# Fitting a nanobody to the helix and strands of HypC

A leucine sits near the tip of the C-terminal helix of HypC, offering a binder a nonpolar side chain to close around. HypC, our target, is a hydrogenase expression/formation protein from Bacillota, and the binder is a nanobody.

Target sequence: MCVALPGTVIEVRDKDATVDFNGNTVNARTGLVDVQKGDRVLVHAGCIMQKVSESEAEEIERLFKELEAI

Starting nanobody: EVQLVESGGGLVQPGRSLTLSCAASGFTFEVQSEGWYRQAPGKQRELVAAINSRYTKYADSVKGRFTISRDNAKNSIYLQMNSLRPEDTALYYCARLERLSGFLFKVVWGQGTQVTVSS

Predicted complex (target, then binder):
Amino acid sequence: MCVALPGTVIEVRDKDATVDFNGNTVNARTGLVDVQKGDRVLVHAGCIMQKVSESEAEEIERLFKELEAI
Amino acid sequence: EVQLVESGGGLVQPGRSLTLSCAASGFTFEVQSEGWYRQAPGKQRELVAAINSRYTKYADSVKGRFTISRDNAKNSIYLQMNSLRPEDTALYYCARLERLSGFLFKVVWGQGTQVTVSS
């Protein structure tokens, strides 16, 4: 199983959104998934691919932090 | 896409040893670190051991009993588990942190291999 580190939508525009990854931002296309500010999302190939629940995002982030901290 | 496949789990008596293996295949981005997690029924998945190019880290509950190692030529990591206890019973996953670019990362894990320690 493979999953990108989730981001948080901080601004939504007509065809894209700004997604934050712990202070680093990217613009990602929104056409596949309806999003709003505050949504947790997975981004791939410049596109928001799906929303995830806060609990799912927290689990992925926990695994990331544990593997990063060594 | 990279795939991680765990093997080596089984049913063993307390005090015995097992070696888990995790082989990676397919396309790999830049590997930052790798590790073993375990999950017992009703509990959260917990880090057991982690390794990168310089350091290893262990959960307190396994220090002195478990050893993580990496074989770069085989693109594999291992977990040597000695002096197994019933509380080590869990589904064991290998995991990998890969950097896609800059600050973009992904976590990869396999399907898991069951370790059961029981009389």
């Amino acid at each position: 199983m493979c999953v990108a580190l989730p981001g948080t939508v901080i601004e939504v525009r007509d065809k894209d959104a700004t997604v934050d990854f712990n202070g680093n931002t990217v613009n990602a296309r929104t056409g596949l998934v309806d999003v709003q500010k505050g949504d947790r999302v997975l981004v791939h190939a410049g596109c928001i691919m799906q929303k995830v629940s806060e609990s799912e995002a927290e689990e992925i982030e926990r695994l990331f932090k544990e593997l990063e901290a060594i | 896409e990279v795939q991680l496949v765990e093997s080596g789990g089984g049913l063993v008596q307390p005090g015995r040893s097992l070696t888990l293996s995790c082989a990676a295949s397919g396309f790999t981005f830049e590997v930052q670190s790798e590790g073993w997690y375990r999950q017992a029924p009703g509990k959260q998945r917990e880090l057991v051991a982690a390794i990168n190019s310089r350091y290893t880290k262990y959960a307190d509950s396994v220090k002195g009993r478990f050893t993580i190692s990496r074989d770069n030529a085989k693109n594999s990591i291992y977990l040597q588990m000695n002096s197994l206890r019933p509380e080590d019973t869990a589904l064991y996953y290998c995991a990998r942190l890969e950097r896609l670019s800059g600050f973009l990362f992904k976590v990869v894990w396999g399907q898991g291999t069951q370790v059961t320690v029981s009389s």

That leucine is L67. At the start, the nanobody's S33 and Y37 rest against it, while its CDR3 loop reaches target L63 and F64 on the helix and F21 and V26 on the strands. All structures and outcomes here are computed, and none has been measured. Each candidate is built from the running best and compared with it.

## A50->V + L97->R

In CDR2, A50 has no steady contact, while L97 in CDR3 lies against target F64. The modelled interface holds about level, so neither substitution is kept.

R97 hydrogen-bonds to the backbone of target F64 and touches F64 and L67, and V50 grazes the helix. Binder F103 loses target F21 and V26, so gains and losses may cancel.

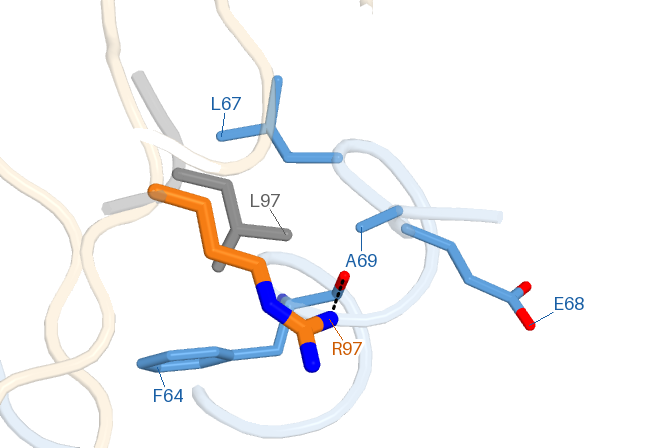
L97->R is shown with the old side chain in gray, the new one in orange, and target F64, L67, E68 and A69 in blue. These views use one predicted model apiece and draw its polar contacts as dashes; a bond that most other predictions lack is treated as absent in the text.

## G35->W

G35 in CDR1 only brushes target L67. Tryptophan here is computed to be unfavorable, and the nanobody cannot be placed reliably. There is probably too little room for an indole ring.

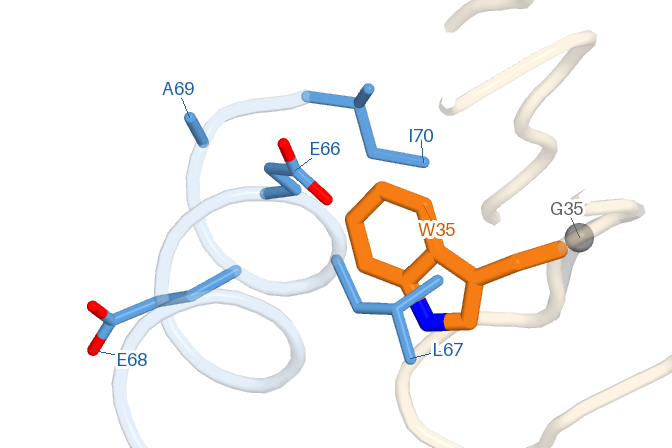
G35->W is overlaid on the earlier pose, beside target E66 through I70.

## A95->T

A95, at the base of CDR3, makes no lasting contact with HypC. With threonine the modelled interface improves, and this candidate becomes the running best.

T95 reaches target L67, and binder F105 gains contact with target L5. The slightly larger side chain plausibly fills a gap beside the helix.

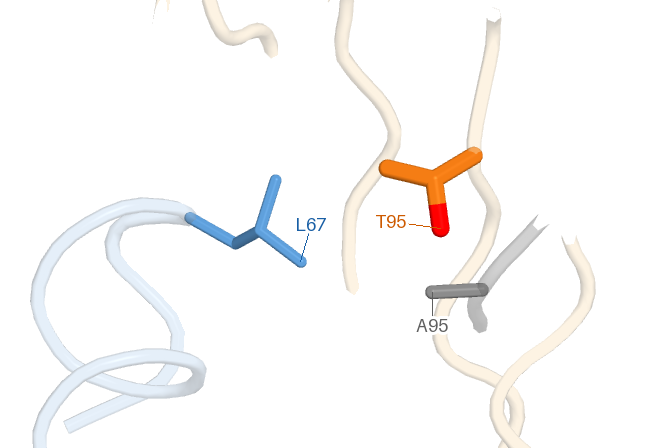
A95->T appears next to target L67.

## F103->Y + F105->N

Both CDR3 phenylalanines pair with the target's backbone, F103 at L5 and F105 at V3. Between them they also cover target L5, F21, V26 and F64. The modelled interface deteriorates.

No dependable pose emerges. Added polarity may suit this greasy surface poorly, though neither substitution can be blamed alone.

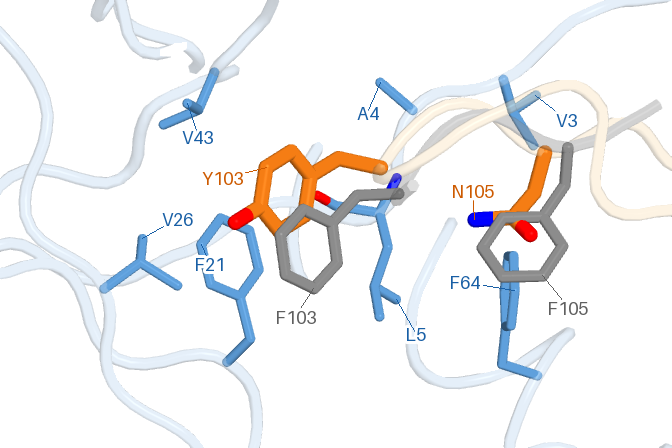
F103->Y + F105->N is overlaid on the earlier pose, with target residues including V3, L5, F21, V26 and F64.

## F105->V + K106->I

F105 touches target L5 and F64 and pairs with the backbone of V3, while its neighbor K106 skims target M1 and C2. This pair is computed to be unfavorable.

The pose shifts. V105 keeps the side-chain contacts but loses the backbone bond, and I106 settles on target C2, V3 and A4. CDR2 gives up contacts with target L67 and E68, and these losses may outweigh the gains.

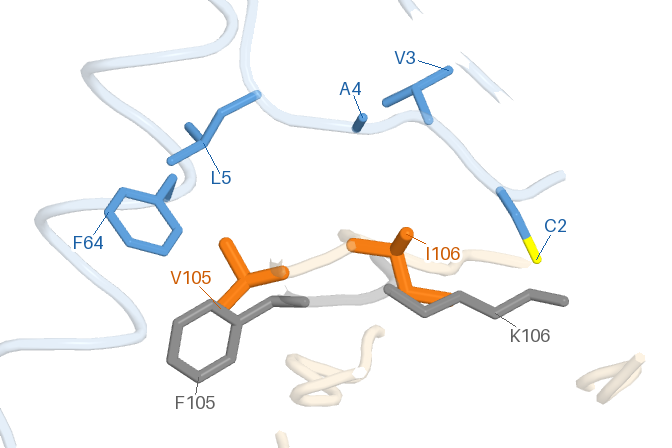
F105->V + K106->I is shown with target C2 through L5 and F64, the old binder overlaid on the new pose.

## Y55->G

Y55 in CDR2 has no consistent partner on the target. Removing its side chain makes the modelled interface deteriorate and leaves the pose uncertain. The contacts do not explain why.

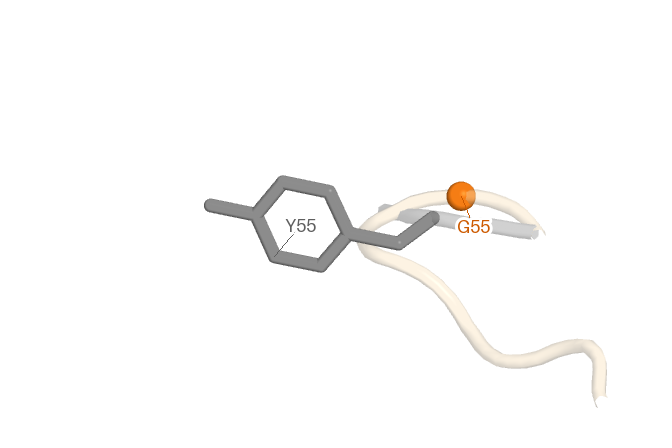
Y55->G is overlaid on the earlier pose, with no target residue near enough to draw.

## L97->P

L97 leans on target F64 from early in CDR3. Proline is computed to be strongly unfavorable, with no reliable pose. Since arginine is tolerated here alongside V50, the likely problem is proline's constrained backbone and missing amide hydrogen.

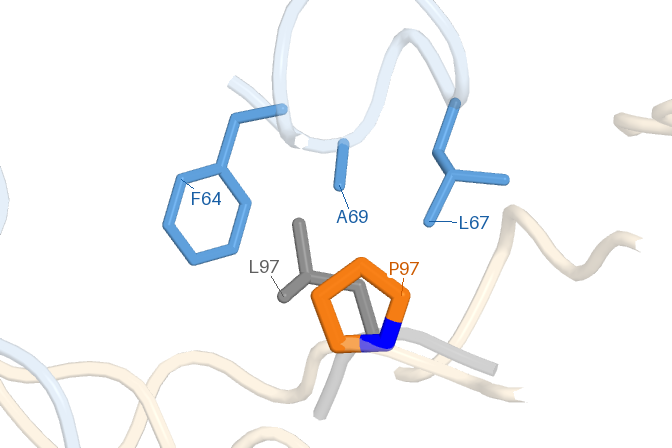
L97->P is drawn with target F64, L67 and A69.

## S33->I

S33 in CDR1 touches target L67 and hydrogen-bonds to its backbone. The modelled interface deteriorates sharply with isoleucine, and no convincing complex forms. Losing the hydroxyl and adding bulk could both contribute.

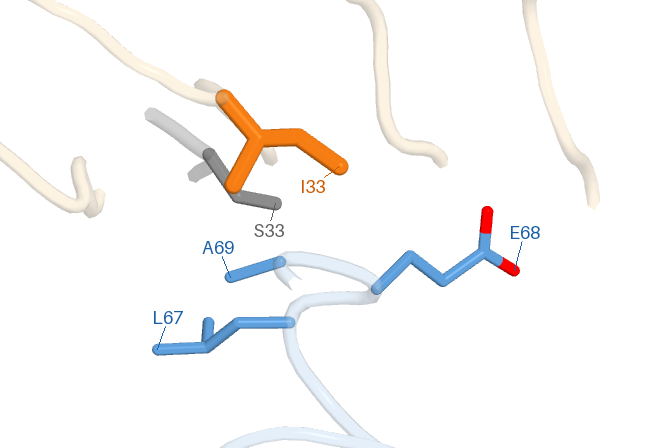
S33->I sits beside target L67, E68 and A69.

## S33->L

Leucine next replaces the same serine at target L67. It too is computed to be highly unfavorable, leaving the pose unresolved. Moving the branch point does not help, which suggests that this spot needs something small and polar.

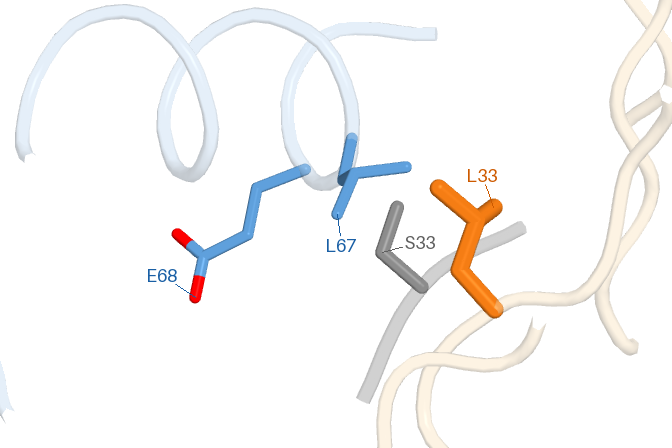
S33->L is shown near target L67 and E68.

## V107->F

V107 in CDR3 nestles against target V3 and L63 and pairs with the backbone of M1. With phenylalanine, the modelled interface deteriorates. The placement becomes unreliable, perhaps because a rigid ring fits badly between strand and helix.

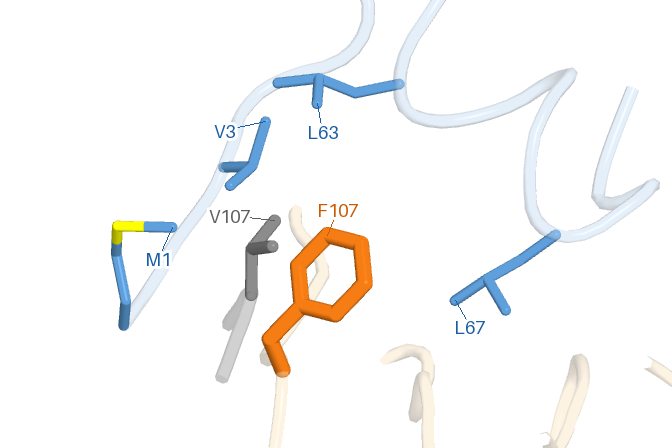
V107->F appears among target M1, V3, L63 and L67.

## K57->S

K57 in CDR2 forms a salt bridge with target E68 and a hydrogen bond to the backbone of K65. Serine is computed to be roughly neutral, and the running best keeps lysine.

S57 still touches target E68 and now hydrogen-bonds to it, which may offset the lost charge pair.

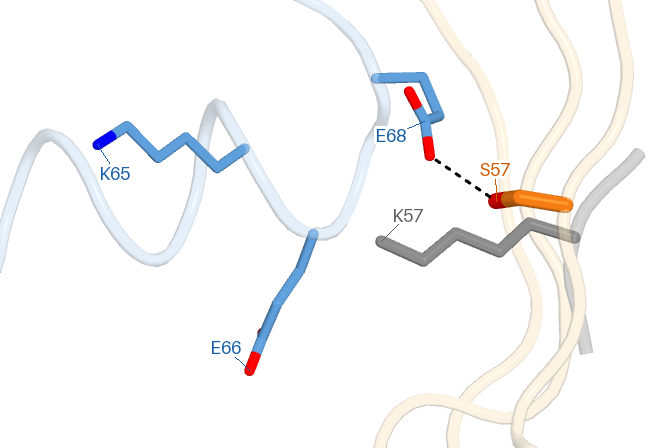
K57->S is drawn with target K65, E66 and E68.

## A50->K

In the running best, A50 rests on target L67. Lysine makes the modelled interface deteriorate badly, and no trustworthy pose remains. A long, charged side chain is probably hard to bury against that leucine.

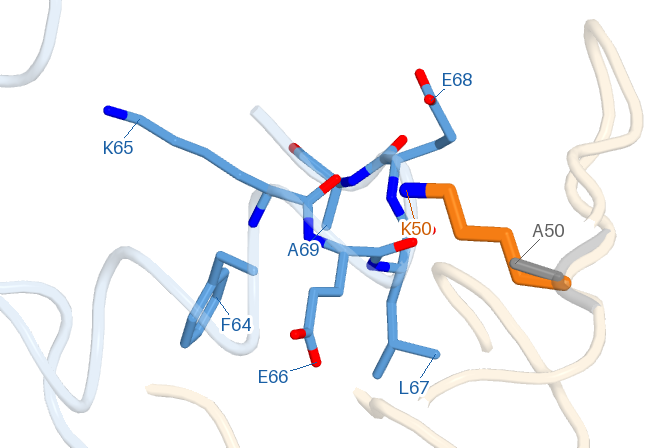
A50->K is overlaid on the earlier pose, alongside target F64 through A69.

## L100->Q

L100 in CDR3 makes only glancing contact with target C2. The modelled interface is essentially unchanged, and the substitution is not carried forward. Q100 is just as peripheral, which likely explains the tolerance.

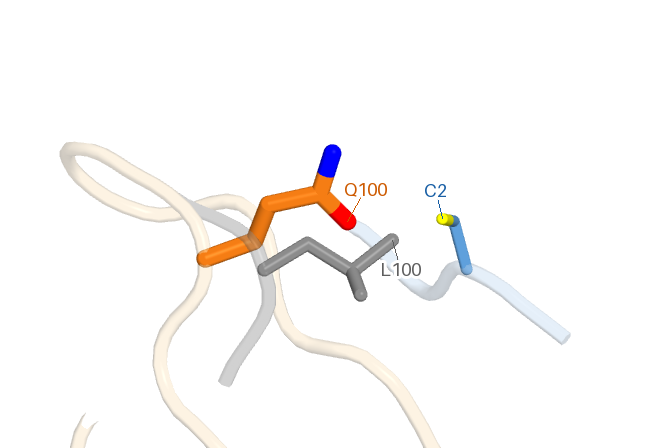
L100->Q is shown with target C2.

## A50->I

This candidate puts isoleucine where A50 meets target L67. The result is computed to be unfavorable, without a settled pose. Set beside lysine and the valine tolerated in an earlier pair, it suggests a size limit even for nonpolar residues.

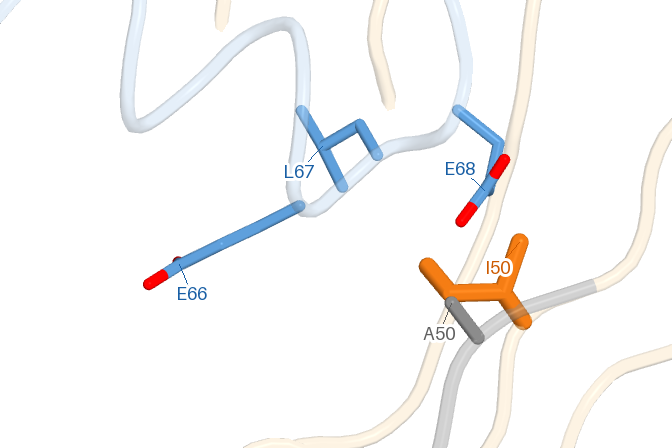
A50->I lies near target E66, L67 and E68.

## F103->P + V107->L

F103 covers target L5, F21 and V26, and V107 touches target V3 and L63. Their backbones pair with target L5 and M1, respectively. The modelled interface improves greatly, and both substitutions join T95 in the running best.

The pose shifts: L107 pairs with target V3 and contacts L63 and F64, while P103 lies on target F21, N24 and V26. Binder Y37 trades its hydrogen bond with target E66 for one to the backbone of L63, and binder R45 gains one with target R62.

CDR3 appears to slide along the target strand. Proline cannot donate a backbone hydrogen bond and may discourage the old pairing, while leucine's reach may suit the new one. Neither is tested alone, so the credit belongs to the pair.

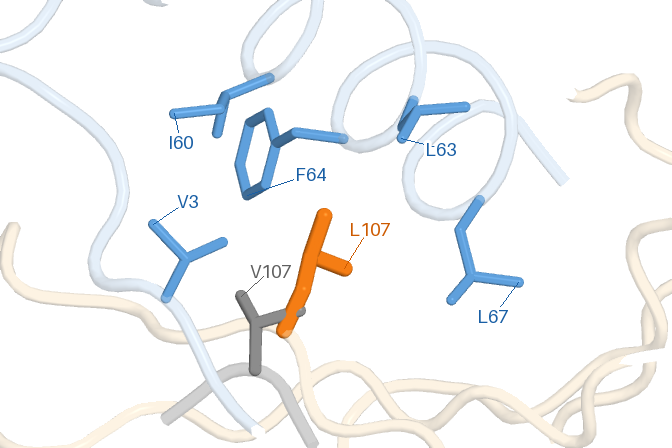
V107->L is shown with target V3, I60, L63, F64 and L67, the old binder overlaid on the new pose.

## Y55->G in the shifted pose

Y55 now lies against target I70. This time glycine is computed to be favorable, and it enters the running best.

G55 hardly reaches I70, but binder K57 gains hydrogen bonds to the backbone of target E66 and A69. A smaller, more flexible residue may let CDR2 settle around the target's tail, an option the earlier pose perhaps lacks.

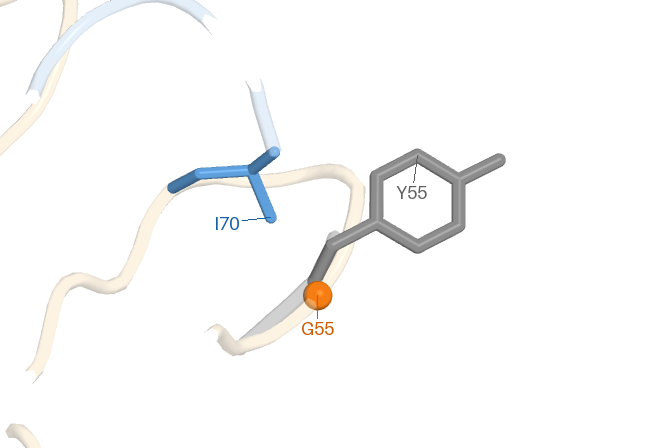
Y55->G appears beside target I70.

## L107->Y

L107 contacts target L63 and F64 and pairs with the backbone of V3. Tyrosine causes the modelled interface to deteriorate steeply.

Y107 keeps the backbone bond and touches target V3, L63 and L67, but loses F64. Binder T95 also loses target L67. As with phenylalanine earlier, an aromatic ring seems too bulky here.

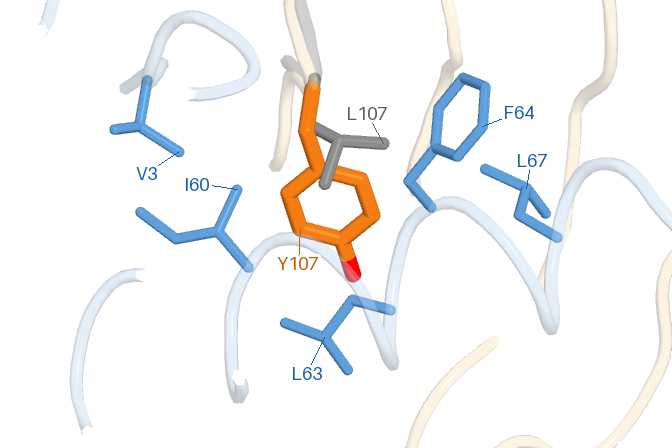
L107->Y is drawn among target V3, I60, L63, F64 and L67.

## L104->M + F105->W

In CDR3, L104 rests on target F21, while F105 touches target L5 and F64 and pairs with the backbone of L5. Together the substitutions are computed to be very unfavorable.

M104 and W105 keep the same partners, so the contacts neither explain the drop nor show which substitution causes it.

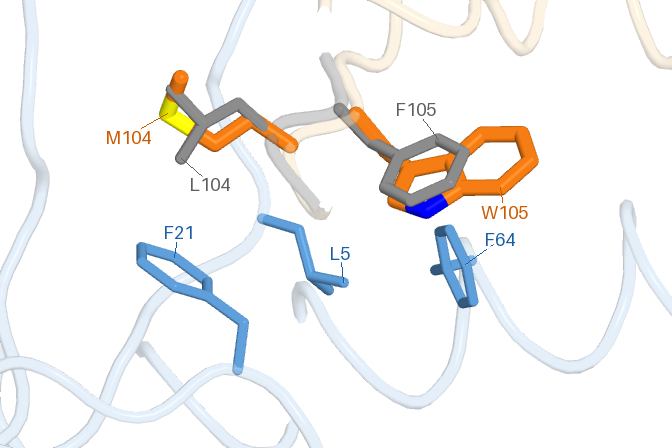
L104->M + F105->W is shown with target L5, F21 and F64.

## The resulting nanobody

The overall best carries Y55->G + A95->T + F103->P + V107->L. Its interface is confidently predicted and is computed to be far more favorable than the starting one.

Final sequence: EVQLVESGGGLVQPGRSLTLSCAASGFTFEVQSEGWYRQAPGKQRELVAAINSRGTKYADSVKGRFTISRDNAKNSIYLQMNSLRPEDTALYYCTRLERLSGPLFKLVWGQGTQVTVSS

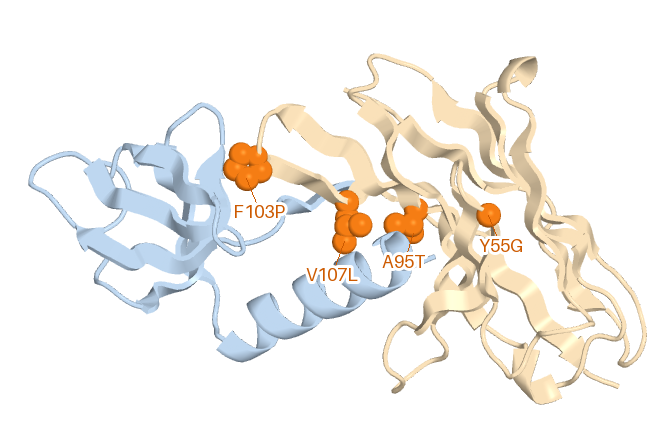
The whole final complex shows HypC in pale blue and the nanobody in pale orange, with side chains that differ from the start as orange spheres.

## What HypC wants from a binder

The predictions favor a binder that pairs with the target's N-terminal strand while enclosing the nonpolar face of its helix. Binder F105, L107 and W109 make backbone hydrogen bonds to target L5, V3 and M1, respectively. Hydrophobic side chains at binder 97, 105 and 107 gather around target F64, and binder P103 and L104 cover target F21. Leucine at 107 is favored together with proline at 103. Phenylalanine is the safest choice at 105, although its replacements are only tested in pairs.

Around target L67, the models favor a small hydrogen-bonding serine at binder 33 and threonine at 95, with framework Y37 alongside and little bulk at 35 and 50. Glycine at binder 55 helps only in the shifted pose, while 57 and 100 each tolerate a polar replacement in the earlier one.

On the binder, the predictions argue against large nonpolar residues at 33, tryptophan at 35, lysine or isoleucine at 50, proline at 97 and aromatic rings at 107.